# Side-chain replacements in a minibinder against a bacterial transhydrogenase

A methionine on a β-strand, flanked by aromatic residues, marks the site studied here on a bacterial NAD(P)(+) transhydrogenase (Si-specific). The binder is a helical miniprotein of 78 residues. All structures are modeled, so every effect on binding is a prediction rather than a measurement.

Target sequence: MSYVGATEVELTKSSIPYEVGVARYRELARGQIAGDSYGMLKLLVSTEDLKLLGVHIFGTSATEMVHIGQAVMGCGGSVEYLVDAVFNYPTFSEAYKNAALDVMNKMRALNQFRR

Starting binder: SSNMVFNAKEEKVVAAYERARANGFESEEDLDALIDAFRELVPGASENDAISYIMDGHEHYMEEGTIDAFMRVIRRAQ

Predicted complex (target, then binder):
């Protein structure tokens, strides 16, 4: 397990409003050196400005995958960037995108109930 | 040690979690078994629901060091 940024425990203790998005991934191994990869990815996103607050990854390649989230947070990136981003590692791009879309779906549902 | 008493479905979740954790969550089969055990415990839960509760429960396990901390989170899904 690898993570960068905040944990849910930390955000809750600090009363920082956030939303969670998750995705499961499996690396589509289609190269001479590629193998199967699998795991689960969680994004923590500020509901106030949509910035990425944390990334938690279980499974294979977790240390490599988490660096993408570290770079996005280091540049002040939002979850919207992850929805649109394409990385040169398709499994990682898909995992981050699907988790980002999960956040956006939950955010849309919350706005419907706030009215 | 655990103070909680677990029913049969909860015991399946606990066993699957301990197995998945022992392999660093790097076994696809152990992750499948854990997700499936959660979805048996919580009928109607999606795969994403299971993932979210499992990862949050593990975070509490890492904080407190007990299976009770993990299962407290899992029980919130019911």
């Amino acid at each position: 397990m690898s993570y960068v940024g905040a944990t849910e425990v930390e955000l809750t203790k600090s009363s920082i409003p956030y939303e969670v998005g998750v995705a499961r991934y499996r690396e589509l191994a289609r190269g001479q050196i590629a193998g199967d990869s699998y795991g689960m990815l969680k994004l923590l996103v500020s509901t106030e400005d949509l910035k990425l607050l944390g990334v938690h990854i279980f499974g294979t390649s977790a240390t490599e995958m988490v660096h993408i989230g570290q770079a996005v947070m280091g540049c002040g990136g939002s979850v919207e960037y992850l929805v649109d981003a394409v990385f040169n590692y398709p499994t990682f791009s898909e995992a981050y995108k699907n988790a980002a879309l999960d956040v956006m779906n939950k955010m849309r549902a919350l706005n419907q109930f706030r009215r | 040690s655990s103070n909680m008493v677990f029913n049969a479905k909860e015991e399946k979740v606990v066993a699957a979690y301990e197995r998945a954790r022992a392999n660093g969550f790097e076994s696809e089969e152990d992750l499948d078994a854990l997700i499936d055990a959660f979805r048996e415990l919580v009928p109607g839960a999606s795969e994403n629901d299971a993932i979210s509760y499992i990862m949050d429960g593990h975070e509490h396990y890492m904080e407190e060091g007990t299976i009770d901390a993990f299962m407290r989170v899992i029980r919130r899904a019911q």

That methionine, target M40, shares a sheet with V22, Y38 and F58, while target R24, K42 and E8 add charge nearby. The binder meets this surface with helices 2 and 3 and the loop preceding helix 2. Each candidate is built on and compared with the template, meaning the best design so far, initially the starting binder. All replacements are in the binder.

1. The first candidate combines F25→V and E28→L. In the template, loop residue F25 rests against target F58, and E28 of helix 2 lies against target Y38. Predicted binding is much weaker, and no reliable pose emerges. Valine may be too short to stand in for the ring, and leucine removes an acid from the neighborhood of target R24 and R26, but the two effects cannot be separated.

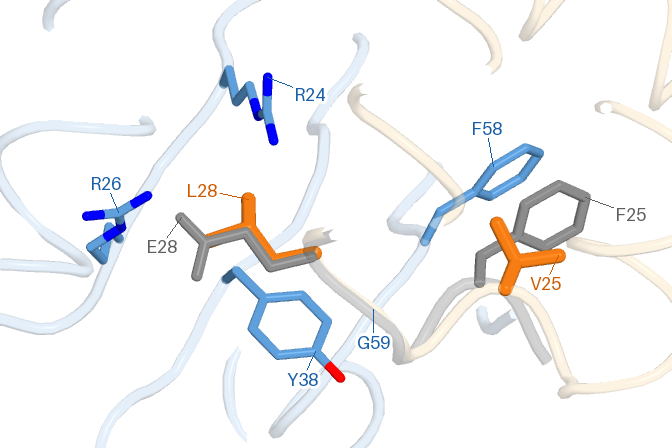
F25→V and E28→L, overlaid on the template's pose near target R24, R26, Y38 and F58, with old side chains gray, new ones orange and target residues blue. Throughout, dashed lines are the polar contacts of just the one model drawn; only those that persist from model to model count as bonds in the text.

2. In helix 3, N48→L changes a residue touching target V22, and S52→Q changes one that only grazes target V20 and V22. Together they give far weaker predicted binding. The model cannot place the binder with confidence. Both side chains gain bulk, so crowding against the target strand is one possibility.

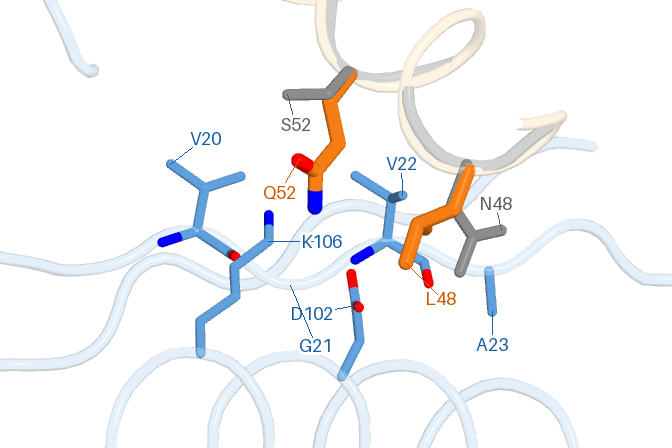
N48→L and S52→Q, overlaid on the template's pose near target V20 and V22.

3. E28→K and D32→Q replace the helix 2 acids that respectively contact target Y38 and form a salt bridge with target R24. Predicted binding is weaker. The binder shifts: K28 merely brushes the target, Q32 hydrogen-bonds to target Y38, and binder F25 and L31 leave target F58 and M40. Losing negative charge beside the target's arginines plausibly unsettles the arrangement.

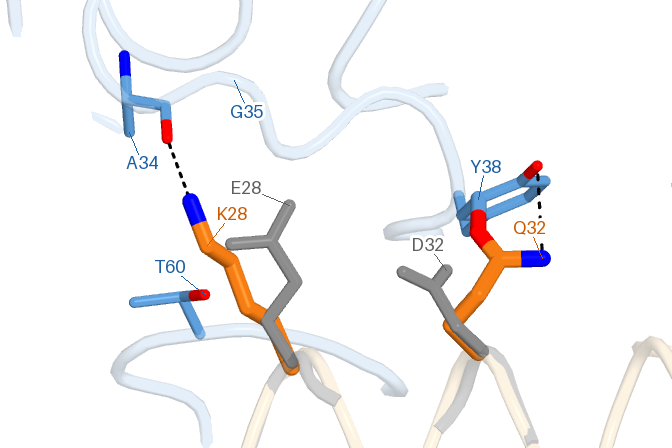
E28→K and D32→Q near target A34, G35, Y38 and T60, with the old binder overlaid on the new pose.

4. S27→W alters a loop serine that skims target Y38. It is paired with E59→A, at a helix 3 glutamate that touches target T7, hydrogen-bonds to the backbone of target E8 and forms a salt bridge with target K42. The result is weaker predicted binding, with no dependable pose. Alanine can make neither polar bond, although the bulky tryptophan could also be responsible.

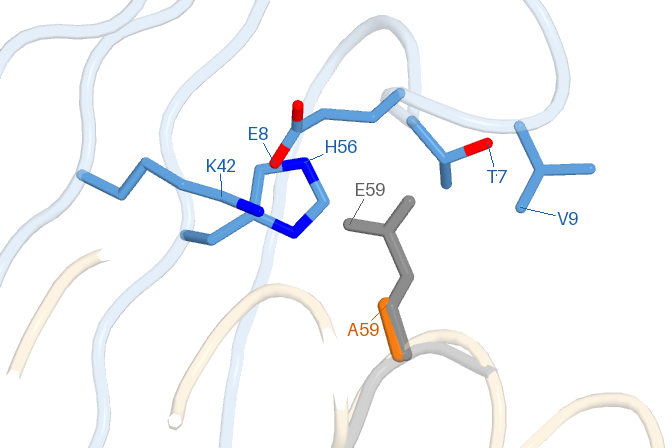
E59→A, overlaid on the template's pose near target T7, E8 and K42.

5. L31→Y enlarges a helix 2 residue lying against target Y38 and M40, while E59→R reverses the charge facing target K42. Binding is predicted to be weaker. Y31 keeps its neighbors and reaches target F58, and R59 lies along target M1, Y3 and T7. The added packing apparently does not repay the lost salt bridge and backbone hydrogen bond.

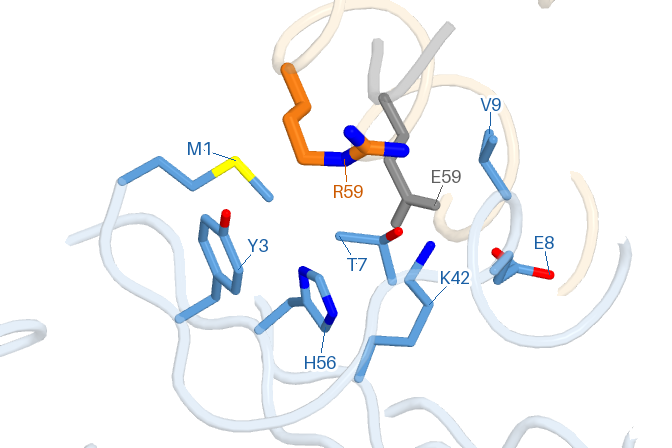
E59→R with target M1, Y3, T7, E8 and K42.

6. D32→N neutralizes the partner of target R24. M55→H replaces the helix 3 methionine nestled among target M40, L41, K42, H56 and F58. Predicted binding becomes much weaker, and the pose is uncertain. A rigid, polar ring probably fills that largely nonpolar patch poorly, and the salt bridge is forfeited at the same time.

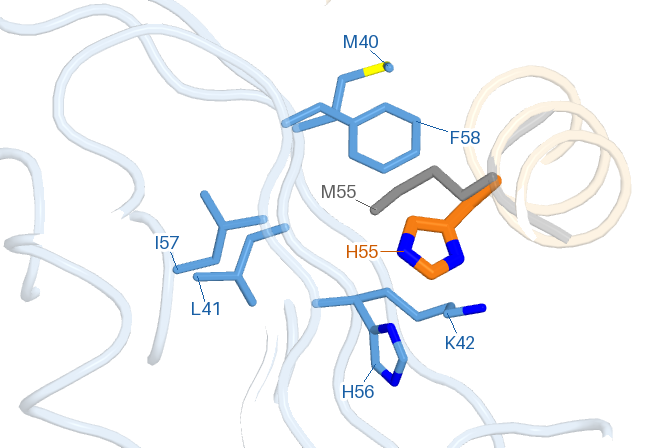
M55→H, overlaid on the template's pose near target M40, K42, H56 and F58.

7. E28→D shortens the acid beside target Y38, and N48→D puts a charge on the residue touching target V22. This pair has weaker predicted binding and yields no trustworthy placement. Position 28 may need reach as well as charge, or a carboxylate may be unwelcome against the valine.

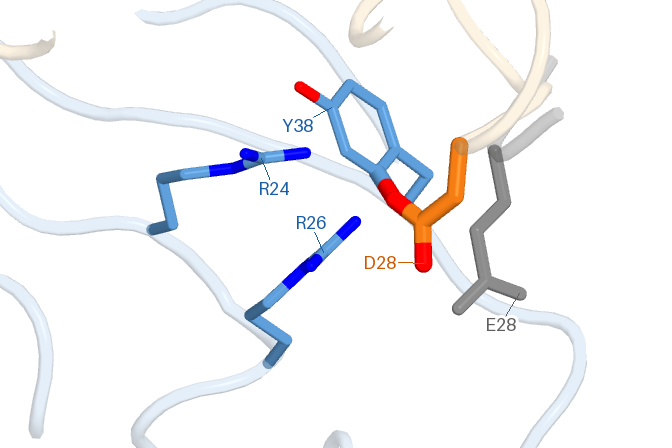
E28→D with target R24, R26 and Y38.

8. E26→D trims a loop residue that contacts target Y38, G59 and T60, and E28→L again alters the neighbor of target Y38. Predicted binding is far weaker, without a settled pose. E28→L is shared with candidate 1, which fares similarly. That casts suspicion on the leucine, though it is never tested alone.

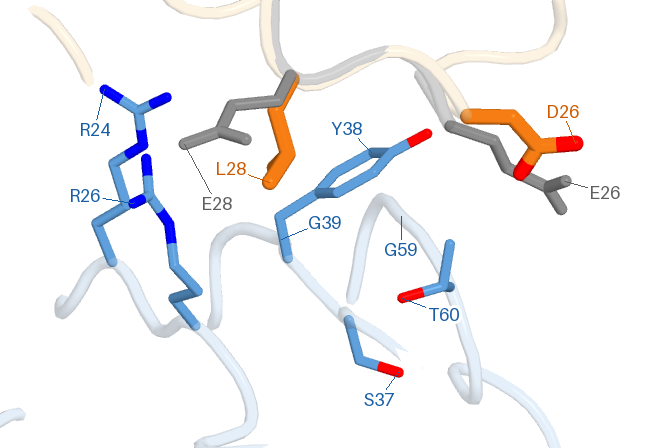
E26→D and E28→L, overlaid on the template's pose near target R26, Y38, G59 and T60.

9. L31→Y and M55→F put aromatic rings in place of two aliphatic residues that both touch target M40. The model predicts weaker binding. Y31 extends to target F58 and hydrogen-bonds to the backbone of target G59, while F55 adds target M1 and I57. However, binder E59 loses its salt bridge with target K42. The larger rings may disturb the surrounding fit even as they touch more residues.

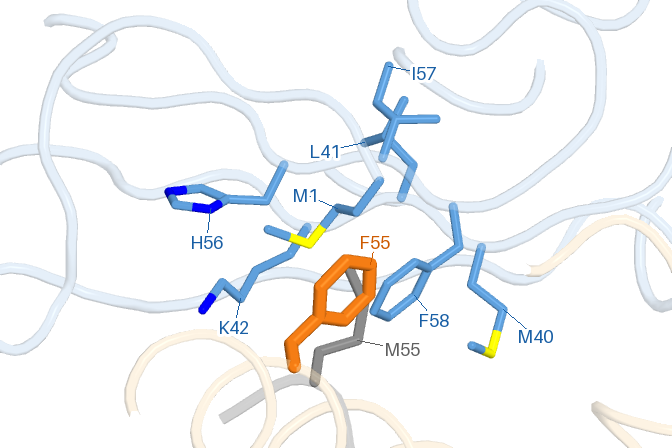
M55→F with target M1, M40, K42, H56, I57 and F58.

10. E26→D, at the loop contact with target Y38, G59 and T60, is now combined with S52→N, at the serine grazing target V20 and V22. Predicted binding is weaker than the template's. D26 trades its packing for a hydrogen bond from its backbone to target Y38, and N52 stays marginal. The contacts offer no clear explanation.

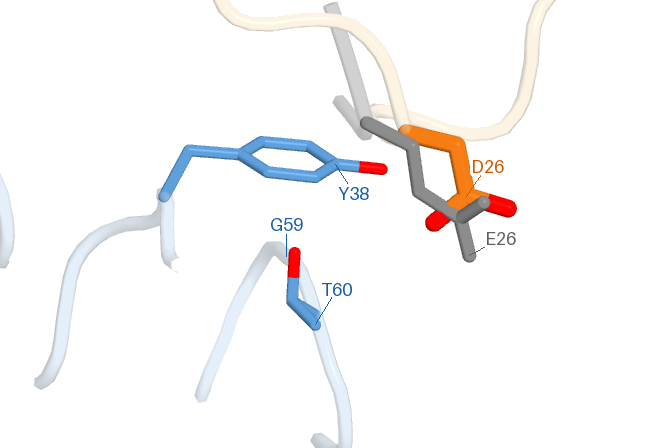
E26→D with target Y38, G59 and T60.

11. G24→Y and I54→Y install tyrosines in the loop and helix 3, where the old residues lightly brush target G59 and M40, respectively. Weaker binding is predicted. Neither ring finds a firm contact, and the binder moves, separating its F25, E28 and L31 from target F58, Y38 and M40. The added bulk seems to displace useful packing without supplying any.

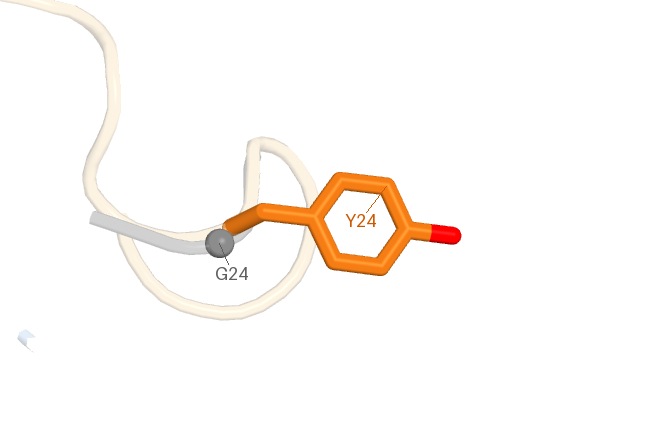
G24→Y, with the old binder overlaid on the new pose and no target residue near enough to be drawn.

12. F25→Q replaces the ring against target F58, and M55→S replaces the methionine that meets target M40, H56 and F58. The candidate's predicted binding is much weaker. No convincing pose is found, as might be expected when two hydrophobic contacts with the same target phenylalanine turn polar at once.

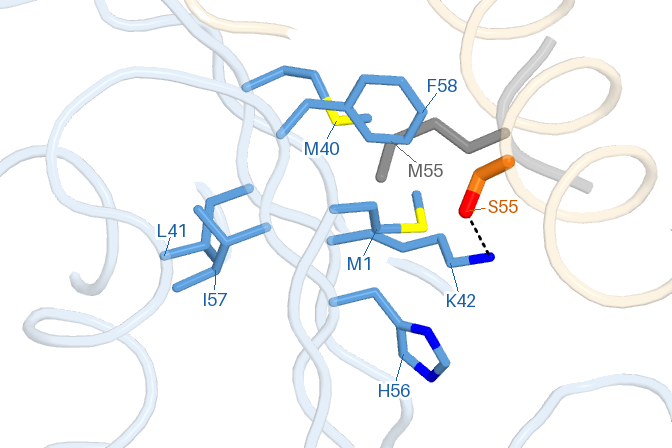
M55→S with target M40, K42, H56 and F58.

13. E28→V and N48→F make the residues beside target Y38 and V22 hydrophobic. Here predicted binding is weaker. In a shifted pose, V28 touches target D36 and F48 spans target V22 and M40. Binder D32 loses its salt bridge with target R24, and binder F25 leaves target F58, suggesting that the new contacts come at the expense of the original fit.

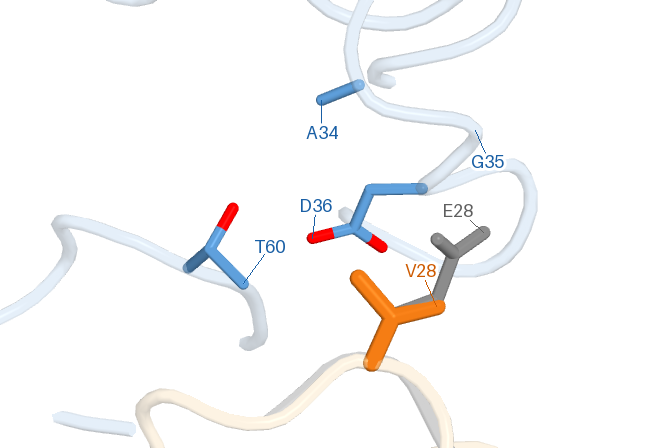
E28→V near target A34, G35, D36 and T60, with the old binder overlaid on the new pose.

14. N7→S changes a loop residue with no persistent target contact, and D56→Y changes a helix 3 acid lying close to the like charge of target E8. Predicted binding is stronger, and this candidate becomes the template. Y56 rests against target E8, and binder E63 gains a salt bridge with target K13. Exchanging repulsion for packing is the likeliest reason, although a contribution from S7 is not excluded.

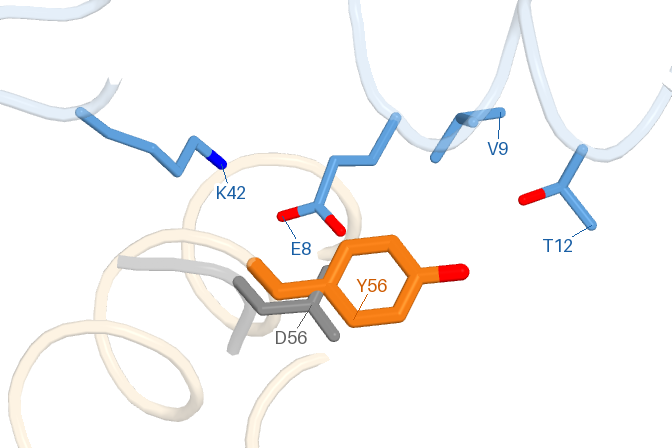
D56→Y with target E8, V9, T12 and K42.

15. S52→N revisits the serine near target V20 and V22, while Y56→E replaces the ring now lying against target E8. Predicted binding turns out much weaker. N52 again makes only glancing contacts, and E56 still touches target E8 but restores the like-charge pairing. This fits the view that an acid is poorly suited here, though S52→N also appears in the weaker candidate 10.

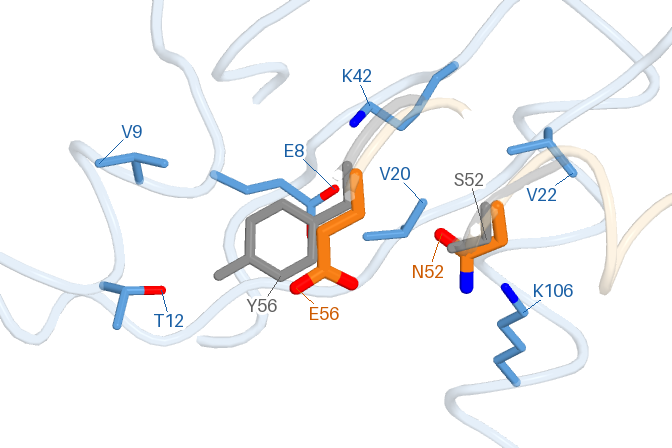
S52→N and Y56→E with target E8, V20, V22 and K42.

16. E26→H alters the loop residue that touches target G59 in the current template, and E47→Y removes a helix 3 salt bridge with target R24. Predicted binding is essentially unchanged, so the template is kept. The backbone of H26 hydrogen-bonds to target Y38, while Y47 both lies against and hydrogen-bonds to target R24. These contacts may compensate for the lost ion pair.

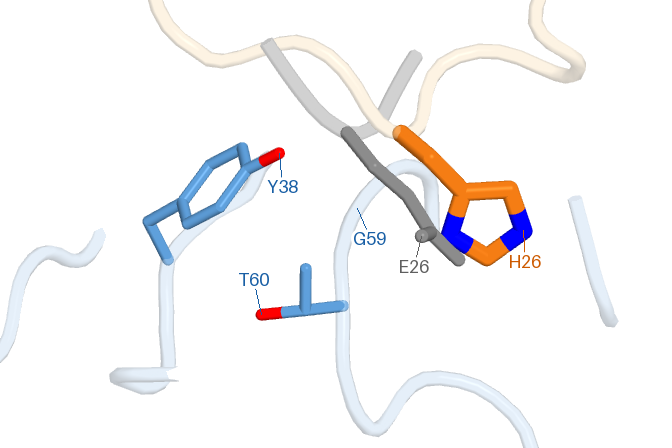
E26→H with target Y38, G59 and T60.

17. E26→Q neutralizes the residue beside target G59, and G57→A adds a methyl group at a helix 3 position with no steady target contact. The pair gives stronger predicted binding and is carried forward as the template. Q26 only skims target G59 and T60, and A57 stays out of the interface, but binder F25, L31 and I35 gain contacts with target M1, F58 and M40, respectively. The benefit may be indirect, since alanine favors a helix more than glycine does, but neither replacement is isolated.

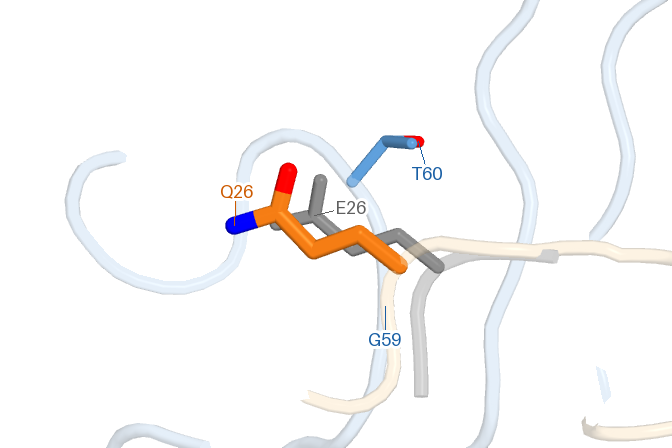
E26→Q with target G59 and T60.

18. E28→Q changes a glutamate that now forms a salt bridge with target R26 besides touching target Y38. L31→M changes the leucine against target Y38, M40 and F58. Predicted binding is far weaker. Both new residues keep the packing partners, but the salt bridge disappears and binder M55 loses target M40. The missing charge is a plausible cause, in line with the other candidates altered at position 28, although the more flexible methionine may contribute.

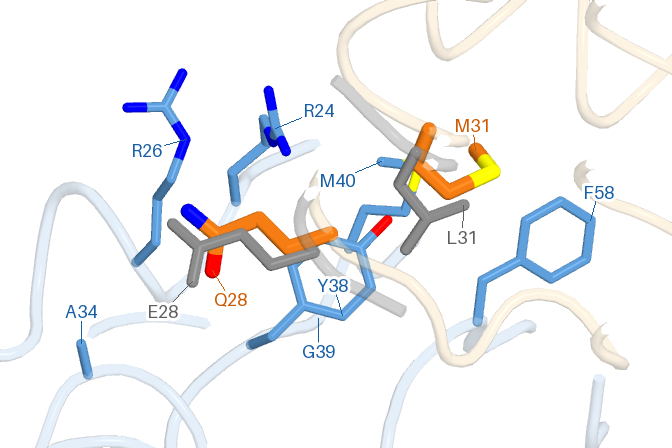
E28→Q and L31→M with target R26, Y38, M40 and F58.

19. F25→L replaces a ring that touches target M1 and F58, on a residue whose backbone hydrogen-bonds to that of target G59. E47→Q neutralizes a salt-bridge partner of target R24. The outcome is weaker predicted binding. L25 retains target F58 and the backbone bond but loses target M1, and Q47 only lies against target R24. Either loss could matter, since glutamine does not supply the hydrogen bond made by tyrosine in candidate 16.

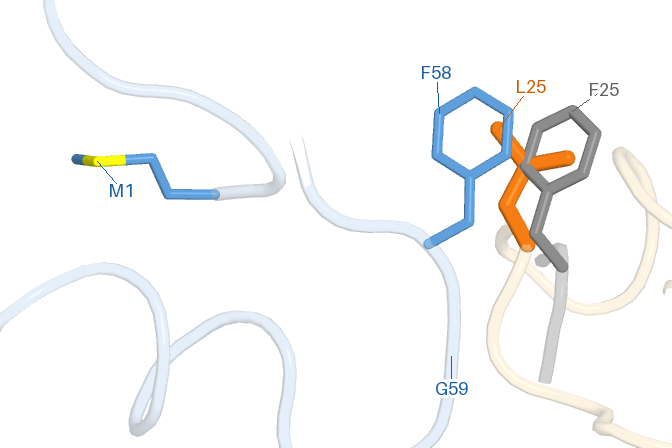
F25→L with target M1, F58 and G59.

The best design overall is candidate 17, which carries N7→S, E26→Q, D56→Y and G57→A. Its predicted binding is much stronger than that of the starting binder, and its interface is modeled with confidence.

Final binder: SSNMVFSAKEEKVVAAYERARANGFQSEEDLDALIDAFRELVPGASENDAISYIMYAHEHYMEEGTIDAFMRVIRRAQ

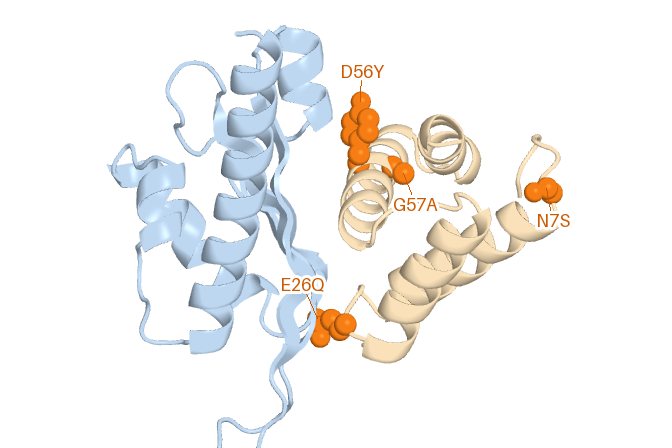
The whole final complex, with the target pale blue, the binder pale orange and the side chains that differ from the start shown as orange spheres.

The predictions favor a closely fitted hydrophobic center. Binder F25, L31, I35, I51 and M55 cover target M40 and F58 and their neighbors, with an aromatic ring at 25 and aliphatic side chains at the rest. Candidates that make positions 25 or 55 smaller or polar, or put rings at 31 or 55, all have weaker predicted binding.

Around that center, the predictions favor acids facing the target's basic residues: binder E28 with target R26, D32 and E47 with target R24, and E59 with target K42. Position 47 may also accept a hydrogen-bonding tyrosine. Beside target E8, binder position 56 does better with tyrosine than with either acid, while glutamine at 26 and alanine at 57 are favored as a pair. The changes to avoid are loss of the glutamate at 28 or 59, an acid at 56, and extra bulk at positions 24, 48, 52 and 54. Because every candidate carries two replacements, each of these single-position preferences remains an inference.